# Nanobody mutations against a Corynebacterium DUF1877 protein

A loop phenylalanine with aspartates nearby was the most distinctive residue of this site on the target, a DUF1877 family protein from Corynebacterium. A second loop presented threonine, proline, leucine and two glycines. All structures and binding outcomes here were predicted by computer from the modelled interface, and none was measured.

Target sequence: MGIRYYAYPLHPDHYEAAAKDPRPFLSDDPLGDAWGLVPNGDGTSTMGGKAVPPMLYLDKCWPHLQRLTTTPLGGHSPAHALFAGEPTMLDGGVGWEGFSKALSPAEMKVIAEDLKDATLFDDRDAFEPTVIEDMPSELHYAQHYLEKAKDFAQEMSDKGLGAVYLIA

Starting nanobody: EVQLVESGGGLVQAGGSLRLSCAASGSISDIYESRWYRQAPGKQRELVASIRKKTIIEYVDSVKGRFTISRDNAENTLYLQMNSLKPEDTAVYYCWDRLRNRSGETYWGQGTQVTVSS

A model of the two together, with the target as the first chain:
Amino acid sequence: MGIRYYAYPLHPDHYEAAAKDPRPFLSDDPLGDAWGLVPNGDGTSTMGGKAVPPMLYLDKCWPHLQRLTTTPLGGHSPAHALFAGEPTMLDGGVGWEGFSKALSPAEMKVIAEDLKDATLFDDRDAFEPTVIEDMPSELHYAQHYLEKAKDFAQEMSDKGLGAVYLIA
Amino acid sequence: EVQLVESGGGLVQAGGSLRLSCAASGSISDIYESRWYRQAPGKQRELVASIRKKTIIEYVDSVKGRFTISRDNAENTLYLQMNSLKPEDTAVYYCWDRLRNRSGETYWGQGTQVTVSS
């Protein structure tokens, strides 16, 4: 079980409402969206059974992108706004409350520009390589999702759209 | 091999100004990030200022409003303008560059002494 990141396009007409409460603008089943899950009717689901909608899915990679966008003195580059936040752990240590936020079209333009030449380095954001047979290294894993984030932000910027995201 | 060379240090009275320069010797590719560090006698080296993409600029609190980091891309030279200098700014100042390549190669200068008298 792990905490994952999901983001969706947000039409500018919805920004003020989403800024007050982003939850109605998020999917009811973000993981199902990201994995293309189709229920089979017997309690199982087929992965890849439907097209993935327009979205950004970062899996559990979001902390790496938070670190990438944090400066040496603990400040944040503009792109940090796309990845900011963390879930709130519930009392009793069972589960968490997800973090969600809406971003304006103007913010997405600034984020997209900042991300264009963002780069991960081998000696930065130190992570113990997780050795899993046939799995990419942590650097390759993070680079894969950084490219997804760049593409999504550029698309939102090009279309004059905002975004709403969920960490849960 | 790239070598970074600082210049512009020296002795100045409190309230004065100095401009440090850091030039690369030899061929250098695209720079991802540059920083100035300083090390006062008996202290650990500390970050003073950083610049990434000309627009992501950060300073340690003790120099905000007094120091300005900049880079001249045409001359491939990093600068630190130091105004309103105080005795506590006395240190050896080092420049640091990180290249925009996959390994993120870094280079240090040899340092230039700044001494601010009372």

Numbering is sequential along each chain and follows no antibody scheme. All mutations were in the nanobody, and each mutant was compared with the parent sequence, the best design up to that point.

## Tyr32 to Met

Tyr32 in CDR1 lay against target Thr119 and Phe121. With methionine in its place, the nanobody was predicted to bind worse. No reliable pose emerged, but a flexible chain may have been a poor substitute for a ring beside the target's phenylalanine.

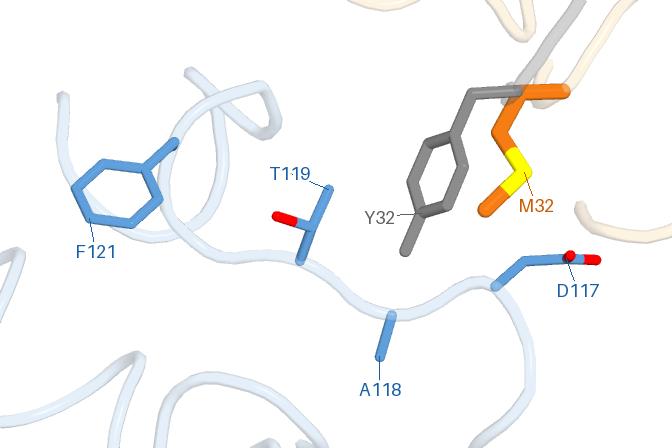
Tyr32 to Met near target Thr119 and Phe121, with the old side chain gray, the new one orange and target residues blue. In every panel, a dashed line is a polar contact in that particular model; the text follows the consensus of the predictions, so the two can differ.

## Arg52 to Pro

Arg52 in CDR2 only grazed target Leu68 and Pro72. The proline mutant was predicted to bind worse and could not be placed with confidence. Such faint contacts did not explain the loss.

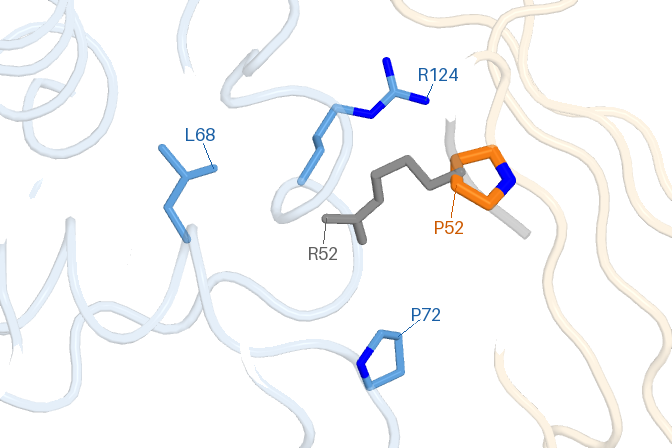
Arg52 to Pro, with target Leu68, Pro72 and Arg124.

## Ser50 to Thr and Glu58 to Arg

In CDR2, Ser50 brushed target Pro72. Glu58 rested on target Thr71 and Leu73 and hydrogen-bonded to Thr71 and the backbone of Leu73 and Gly75. This double mutant was predicted to bind worse, with an uncertain pose. Arginine cannot accept hydrogen bonds as a carboxylate does, a plausible cause, though Thr50 may have contributed.

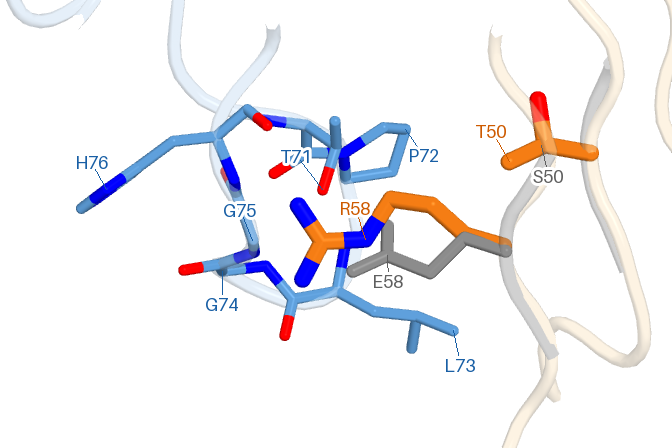
Ser50 to Thr and Glu58 to Arg, overlaid on the parent's pose beside target Thr71 through His76.

## Ser50 to Gly and Glu58 to Pro

The same two residues facing the target's Thr71 loop became glycine and proline. The prediction was for worse binding, and no dependable complex formed. Losing the carboxylate or disturbing the CDR2 backbone could have been responsible.

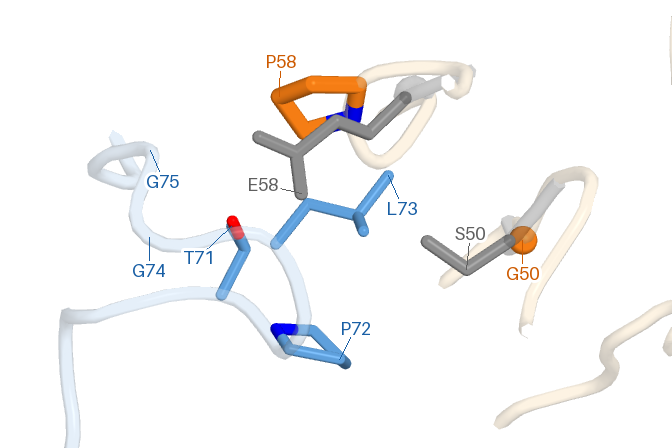
Ser50 to Gly and Glu58 to Pro, overlaid on the parent's pose beside target Thr71 through Gly75.

## Glu58 to Asp and Tyr59 to Phe

Glu58, bonded to the target's Thr71 loop, was shortened by one carbon, while Tyr59, which skimmed target Leu73, lost its hydroxyl. The mutant was predicted to bind better and became the parent sequence.

Asp58 kept the hydrogen bonds to target Thr71 and the Gly75 backbone and still leaned on Leu73, while Phe59 stayed peripheral. Ser50 now packed against target Pro72, and Arg52 hydrogen-bonded to the backbone of target Leu68. The shorter acid may have drawn CDR2 closer, although neither mutation was tested alone.

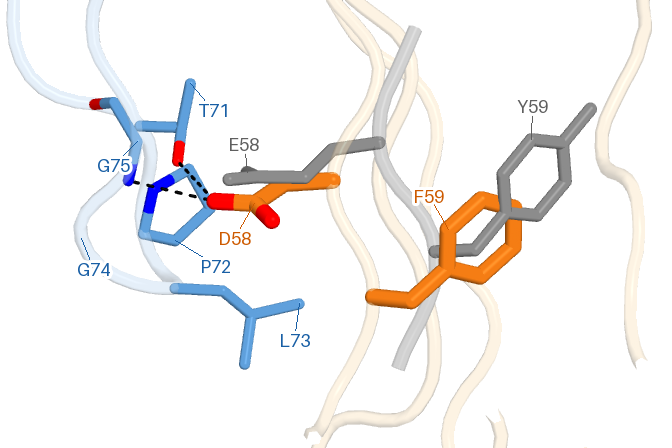
Glu58 to Asp and Tyr59 to Phe, with target Thr71 through Gly75.

## Phe59 to Leu and Gly104 to Asp

Phe59 lightly touched target Leu73, as Gly104 in CDR3 did target Phe121. After both mutations, the nanobody was predicted to bind far worse and had no trustworthy pose. The old contacts offered little explanation, though an added acid might have suited this aspartate-rich surface poorly.

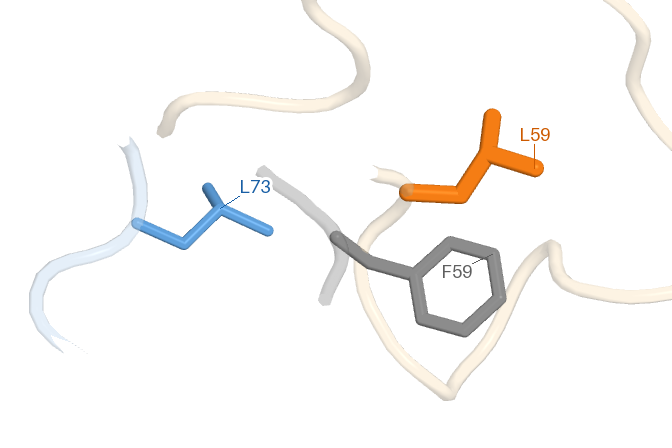
Phe59 to Leu, with target Leu73.

## Tyr32 to Leu and Arg98 to Lys

Tyr32 contacted target Thr119 and Phe121, while Arg98 in CDR3 lay on target Phe121 and formed a salt bridge with Asp123. Far worse binding was predicted, with the pose unresolved. Both mutations removed flat groups, an aromatic ring and a guanidinium, which probably fitted the target's phenylalanine better than their replacements.

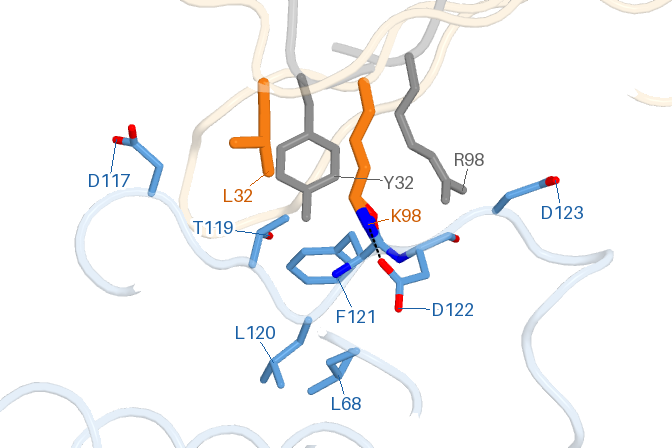
Tyr32 to Leu and Arg98 to Lys, near target Thr119, Phe121 and Asp123.

## Tyr32 to Phe and Phe59 to Met

This mutant removed the hydroxyl from Tyr32, next to target Thr119 and Phe121, and replaced Phe59 at the fringe of target Leu73. It was predicted to bind worse. Phe32 retained target Phe121 but lost Thr119, and Met59 remained marginal. That suggested a role for the hydroxyl, though the effect of Met59 could not be separated.

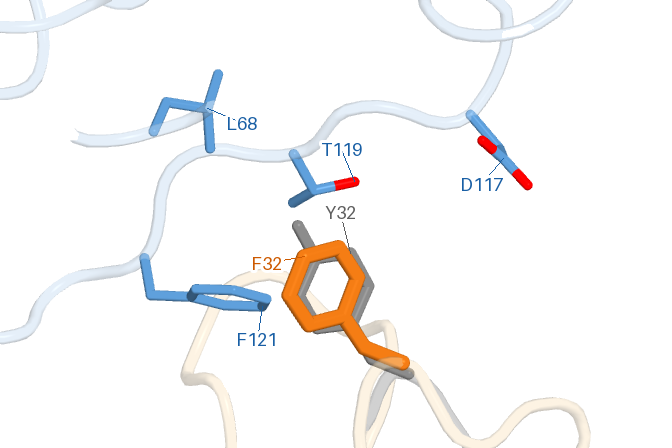
Tyr32 to Phe, near target Asp117, Thr119 and Phe121.

## Arg98 to Pro and Gly104 to Arg

Arg98 engaged target Phe121 and Asp123, whereas Gly104 hardly reached Phe121. The mutant was predicted to bind far worse and lacked a credible pose. An arginine elsewhere in CDR3 apparently did not compensate, and proline may also have distorted the loop.

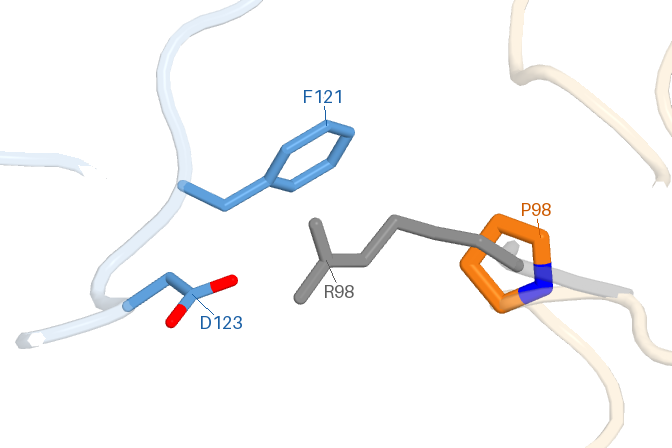
Arg98 to Pro, overlaid on the parent's pose beside target Phe121 and Asp123.

## Arg52 to Lys

In the parent sequence, Arg52 hydrogen-bonded to the backbone of target Leu68. Lysine preserved the charge, yet the mutant was predicted to bind far worse and could not be placed reliably. Together with the proline result, this pointed to arginine's reach or hydrogen-bonding geometry.

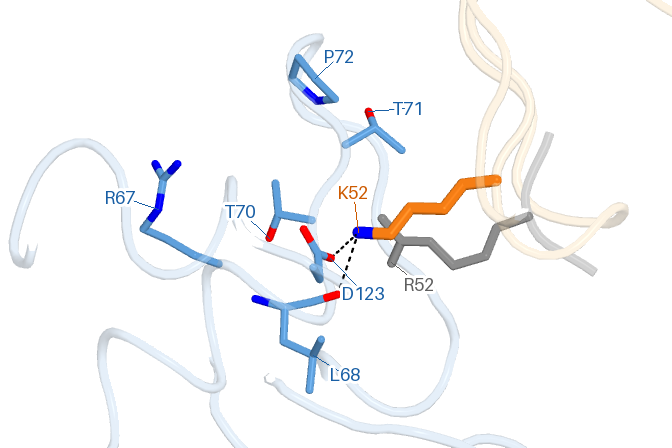
Arg52 to Lys, near target Leu68, Thr71 and Pro72.

## Ser103 to Thr

Ser103 in CDR3 made glancing contact with target Phe121. The threonine mutant was predicted to bind about as well as the parent sequence and was not kept. Its contact was equally faint, so the extra methyl group seemed to find little to touch.

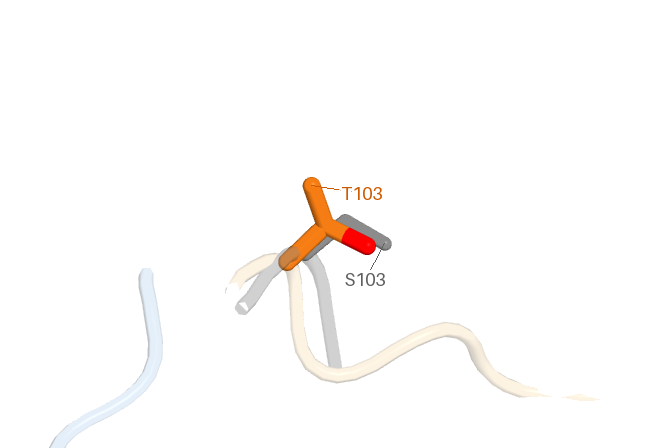
Ser103 to Thr, with no target residue close enough to draw.

## Lys54 to Pro

Lys54 in CDR2 had no consistent target contact. With proline there, the nanobody was predicted to bind better, and the mutation was carried forward. Pro54 had no steady partner either, but Arg100 gained a hydrogen bond to target Thr119 and stopped packing against target Asp117. The benefit was presumably indirect, perhaps from a stiffer CDR2 turn.

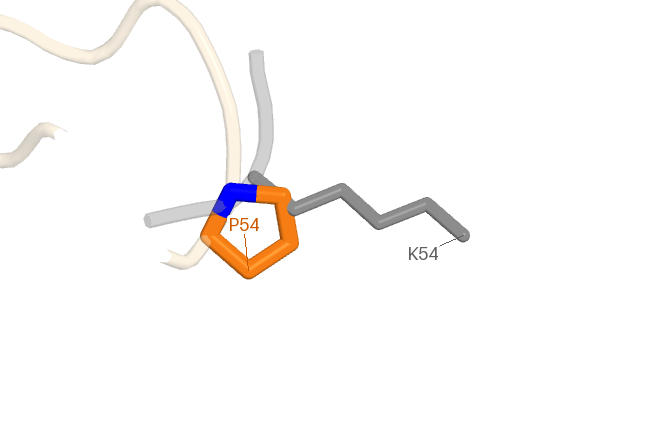
Lys54 to Pro, with no target residue near enough to show.

## Thr106 to Ile

Thr106 in CDR3 made no lasting contact with the target. Isoleucine left predicted binding essentially unchanged, and threonine was retained. The new side chain also found no partner, which likely explained the indifference.

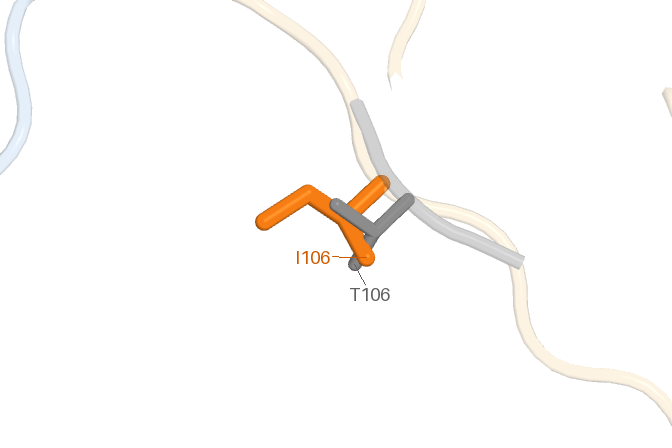
Thr106 to Ile, with no target residue within drawing range.

## Arg52 to Asp

Arg52, which now only brushed target Leu68, had its charge reversed. The mutant was predicted to bind far worse, with no convincing pose. The light contact again failed to explain the sensitivity. Something particular to arginine seemed necessary, and repulsion from target Asp114 may have added to the loss.

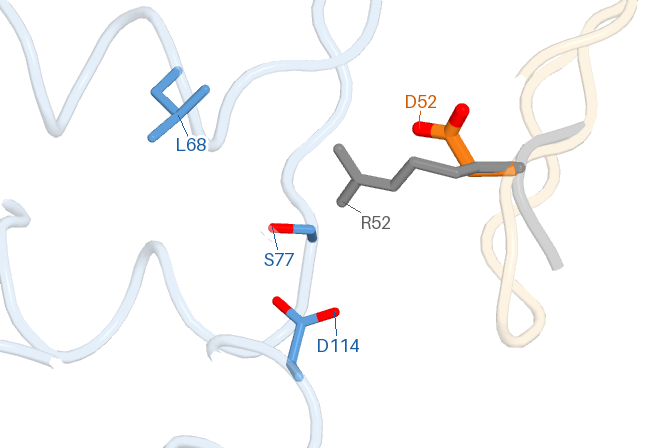
Arg52 to Asp, overlaid on the parent's pose beside target Leu68, Ser77 and Asp114.

## Asp58 to Gly

Asp58 hydrogen-bonded to target Thr71 and the Gly75 backbone and rested on Leu73. Without that side chain, the nanobody was predicted to bind far worse. Gly58 scarcely reached target Leu73, the hydrogen bonds vanished, and Ser50 lost its packing against target Pro72. This single mutation suggested that the carboxylate anchored CDR2 to the loop.

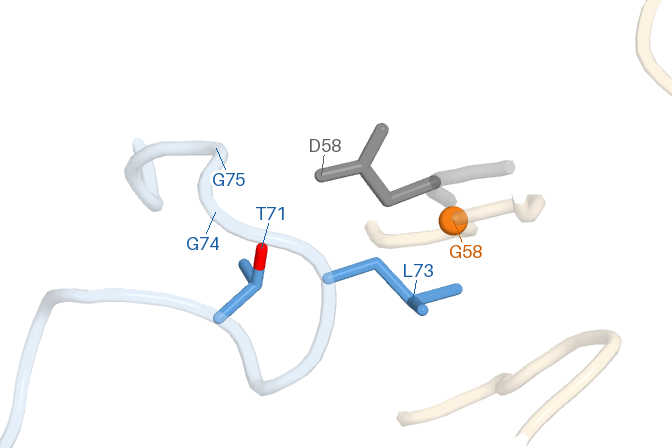
Asp58 to Gly, with target Thr71, Leu73, Gly74 and Gly75.

## Ile56 to Val and Arg100 to Gln

Ile56 in CDR2 sat against target Ser77 and Pro78. Arg100 in CDR3 hydrogen-bonded to target Thr119 and the Asp117 backbone. Predicted to bind far better, this mutant became the parent sequence.

Val56 kept only target Ser77, and Gln100 only the bond to target Thr119. Lys53 gave up its salt bridges to target Asp114 and Asp117 and packed against Asp117, while Pro54 settled onto target Asp114. Smaller side chains may have let the nanobody sit more snugly on this helix, but neither mutation could be credited alone.

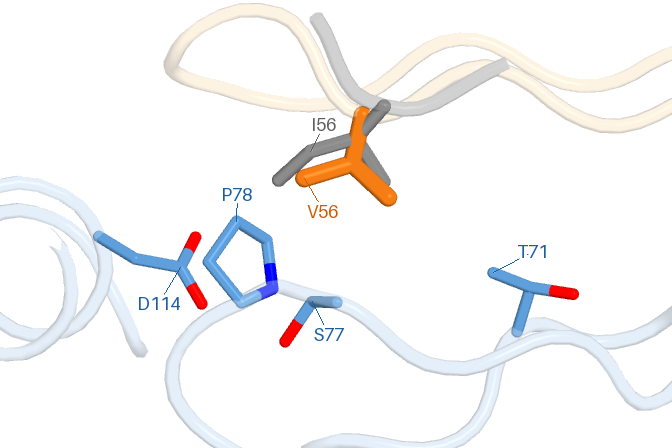
Ile56 to Val, with target Thr71, Ser77, Pro78 and Asp114.

## Asp58 to Tyr

Asp58 packed against target Thr71 and Leu73, with hydrogen bonds to Thr71 and the Gly75 backbone. For tyrosine, the prediction was far worse binding and an uncertain pose. A bulky ring probably could not reproduce the carboxylate's bonds to the loop.

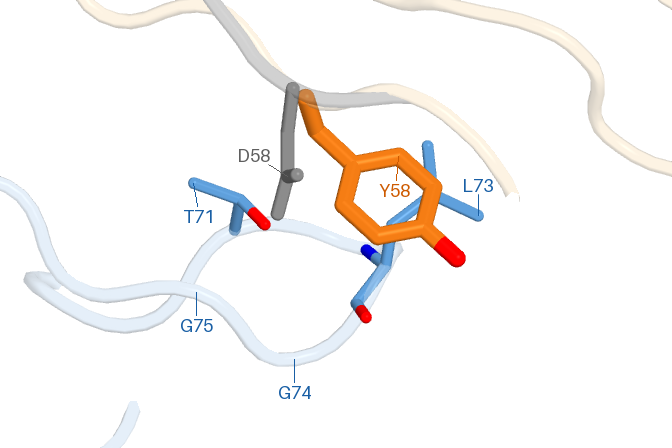
Asp58 to Tyr, overlaid on the parent's pose beside target Thr71, Leu73 and Gly75.

## Arg52 to Tyr and Asp58 to Phe

In this parent sequence, Arg52 hydrogen-bonded to target Ser77 and formed a salt bridge with target Asp114, while Asp58 held the target's Thr71 loop. The doubly aromatic mutant was predicted to bind far worse and gave no reliable complex. Either loss might have sufficed, since both positions had been sensitive to single mutations.

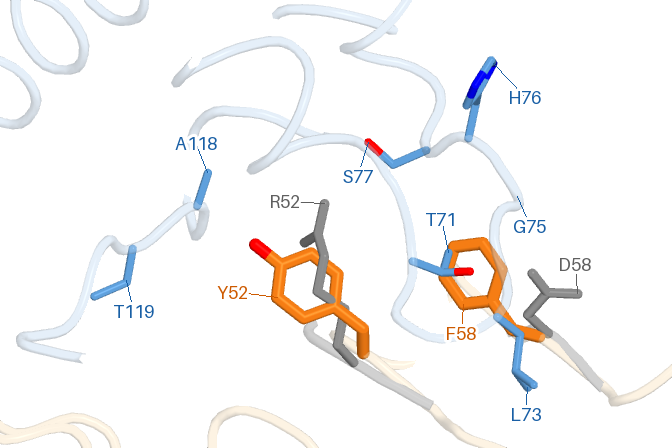
Arg52 to Tyr and Asp58 to Phe, overlaid on the parent's pose near target Thr71, Leu73, Gly75 and Ser77.

## The resulting design and what the predictions favored

The best design carried Lys54 to Pro, Ile56 to Val, Glu58 to Asp, Tyr59 to Phe and Arg100 to Gln. It was predicted to bind far better than the starting nanobody, with a confidently modelled interface.

Final sequence: EVQLVESGGGLVQAGGSLRLSCAASGSISDIYESRWYRQAPGKQRELVASIRKPTVIDFVDSVKGRFTISRDNAENTLYLQMNSLKPEDTAVYYCWDRLQNRSGETYWGQGTQVTVSS

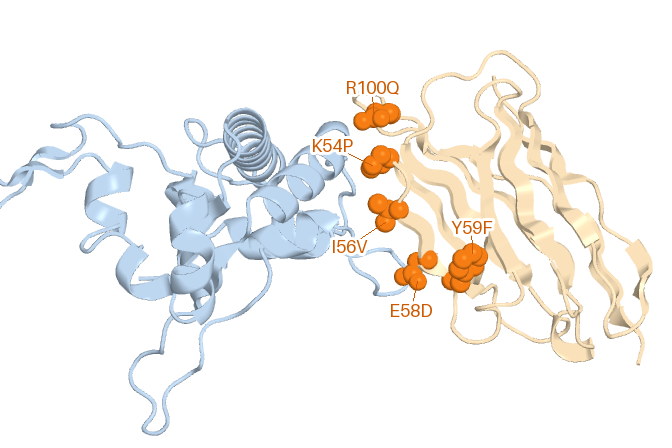
The whole final complex, with the target pale blue, the nanobody pale orange and side chains that differ from the start as orange spheres.

At the target's Thr71 loop, the predictions favored an acid at nanobody position 58 to accept hydrogen bonds, with aspartate in the best design. Nanobody Arg35 and Leu47, never mutated, packed against target Pro72. Around target Phe121, the predictions favored the flat side chains of nanobody Tyr32 and Arg98, which also supplied a hydrogen bond to the target Thr119 backbone and a salt bridge to target Asp123, respectively.

Near target Ser77 and Asp114, arginine was preferred at nanobody position 52 over every replacement tried, even when its contacts looked slight. Proline was favored at 54, as was the pairing of a compact valine at 56 with a neutral, hydrogen-bonding glutamine at 100, despite lost salt bridges.

The mutations at nanobody positions 103 and 106 made little predicted difference. The changes to avoid were removing the acid at 58 and replacing Arg52 or Tyr32, and probably also replacing Arg98, which was altered only in double mutants.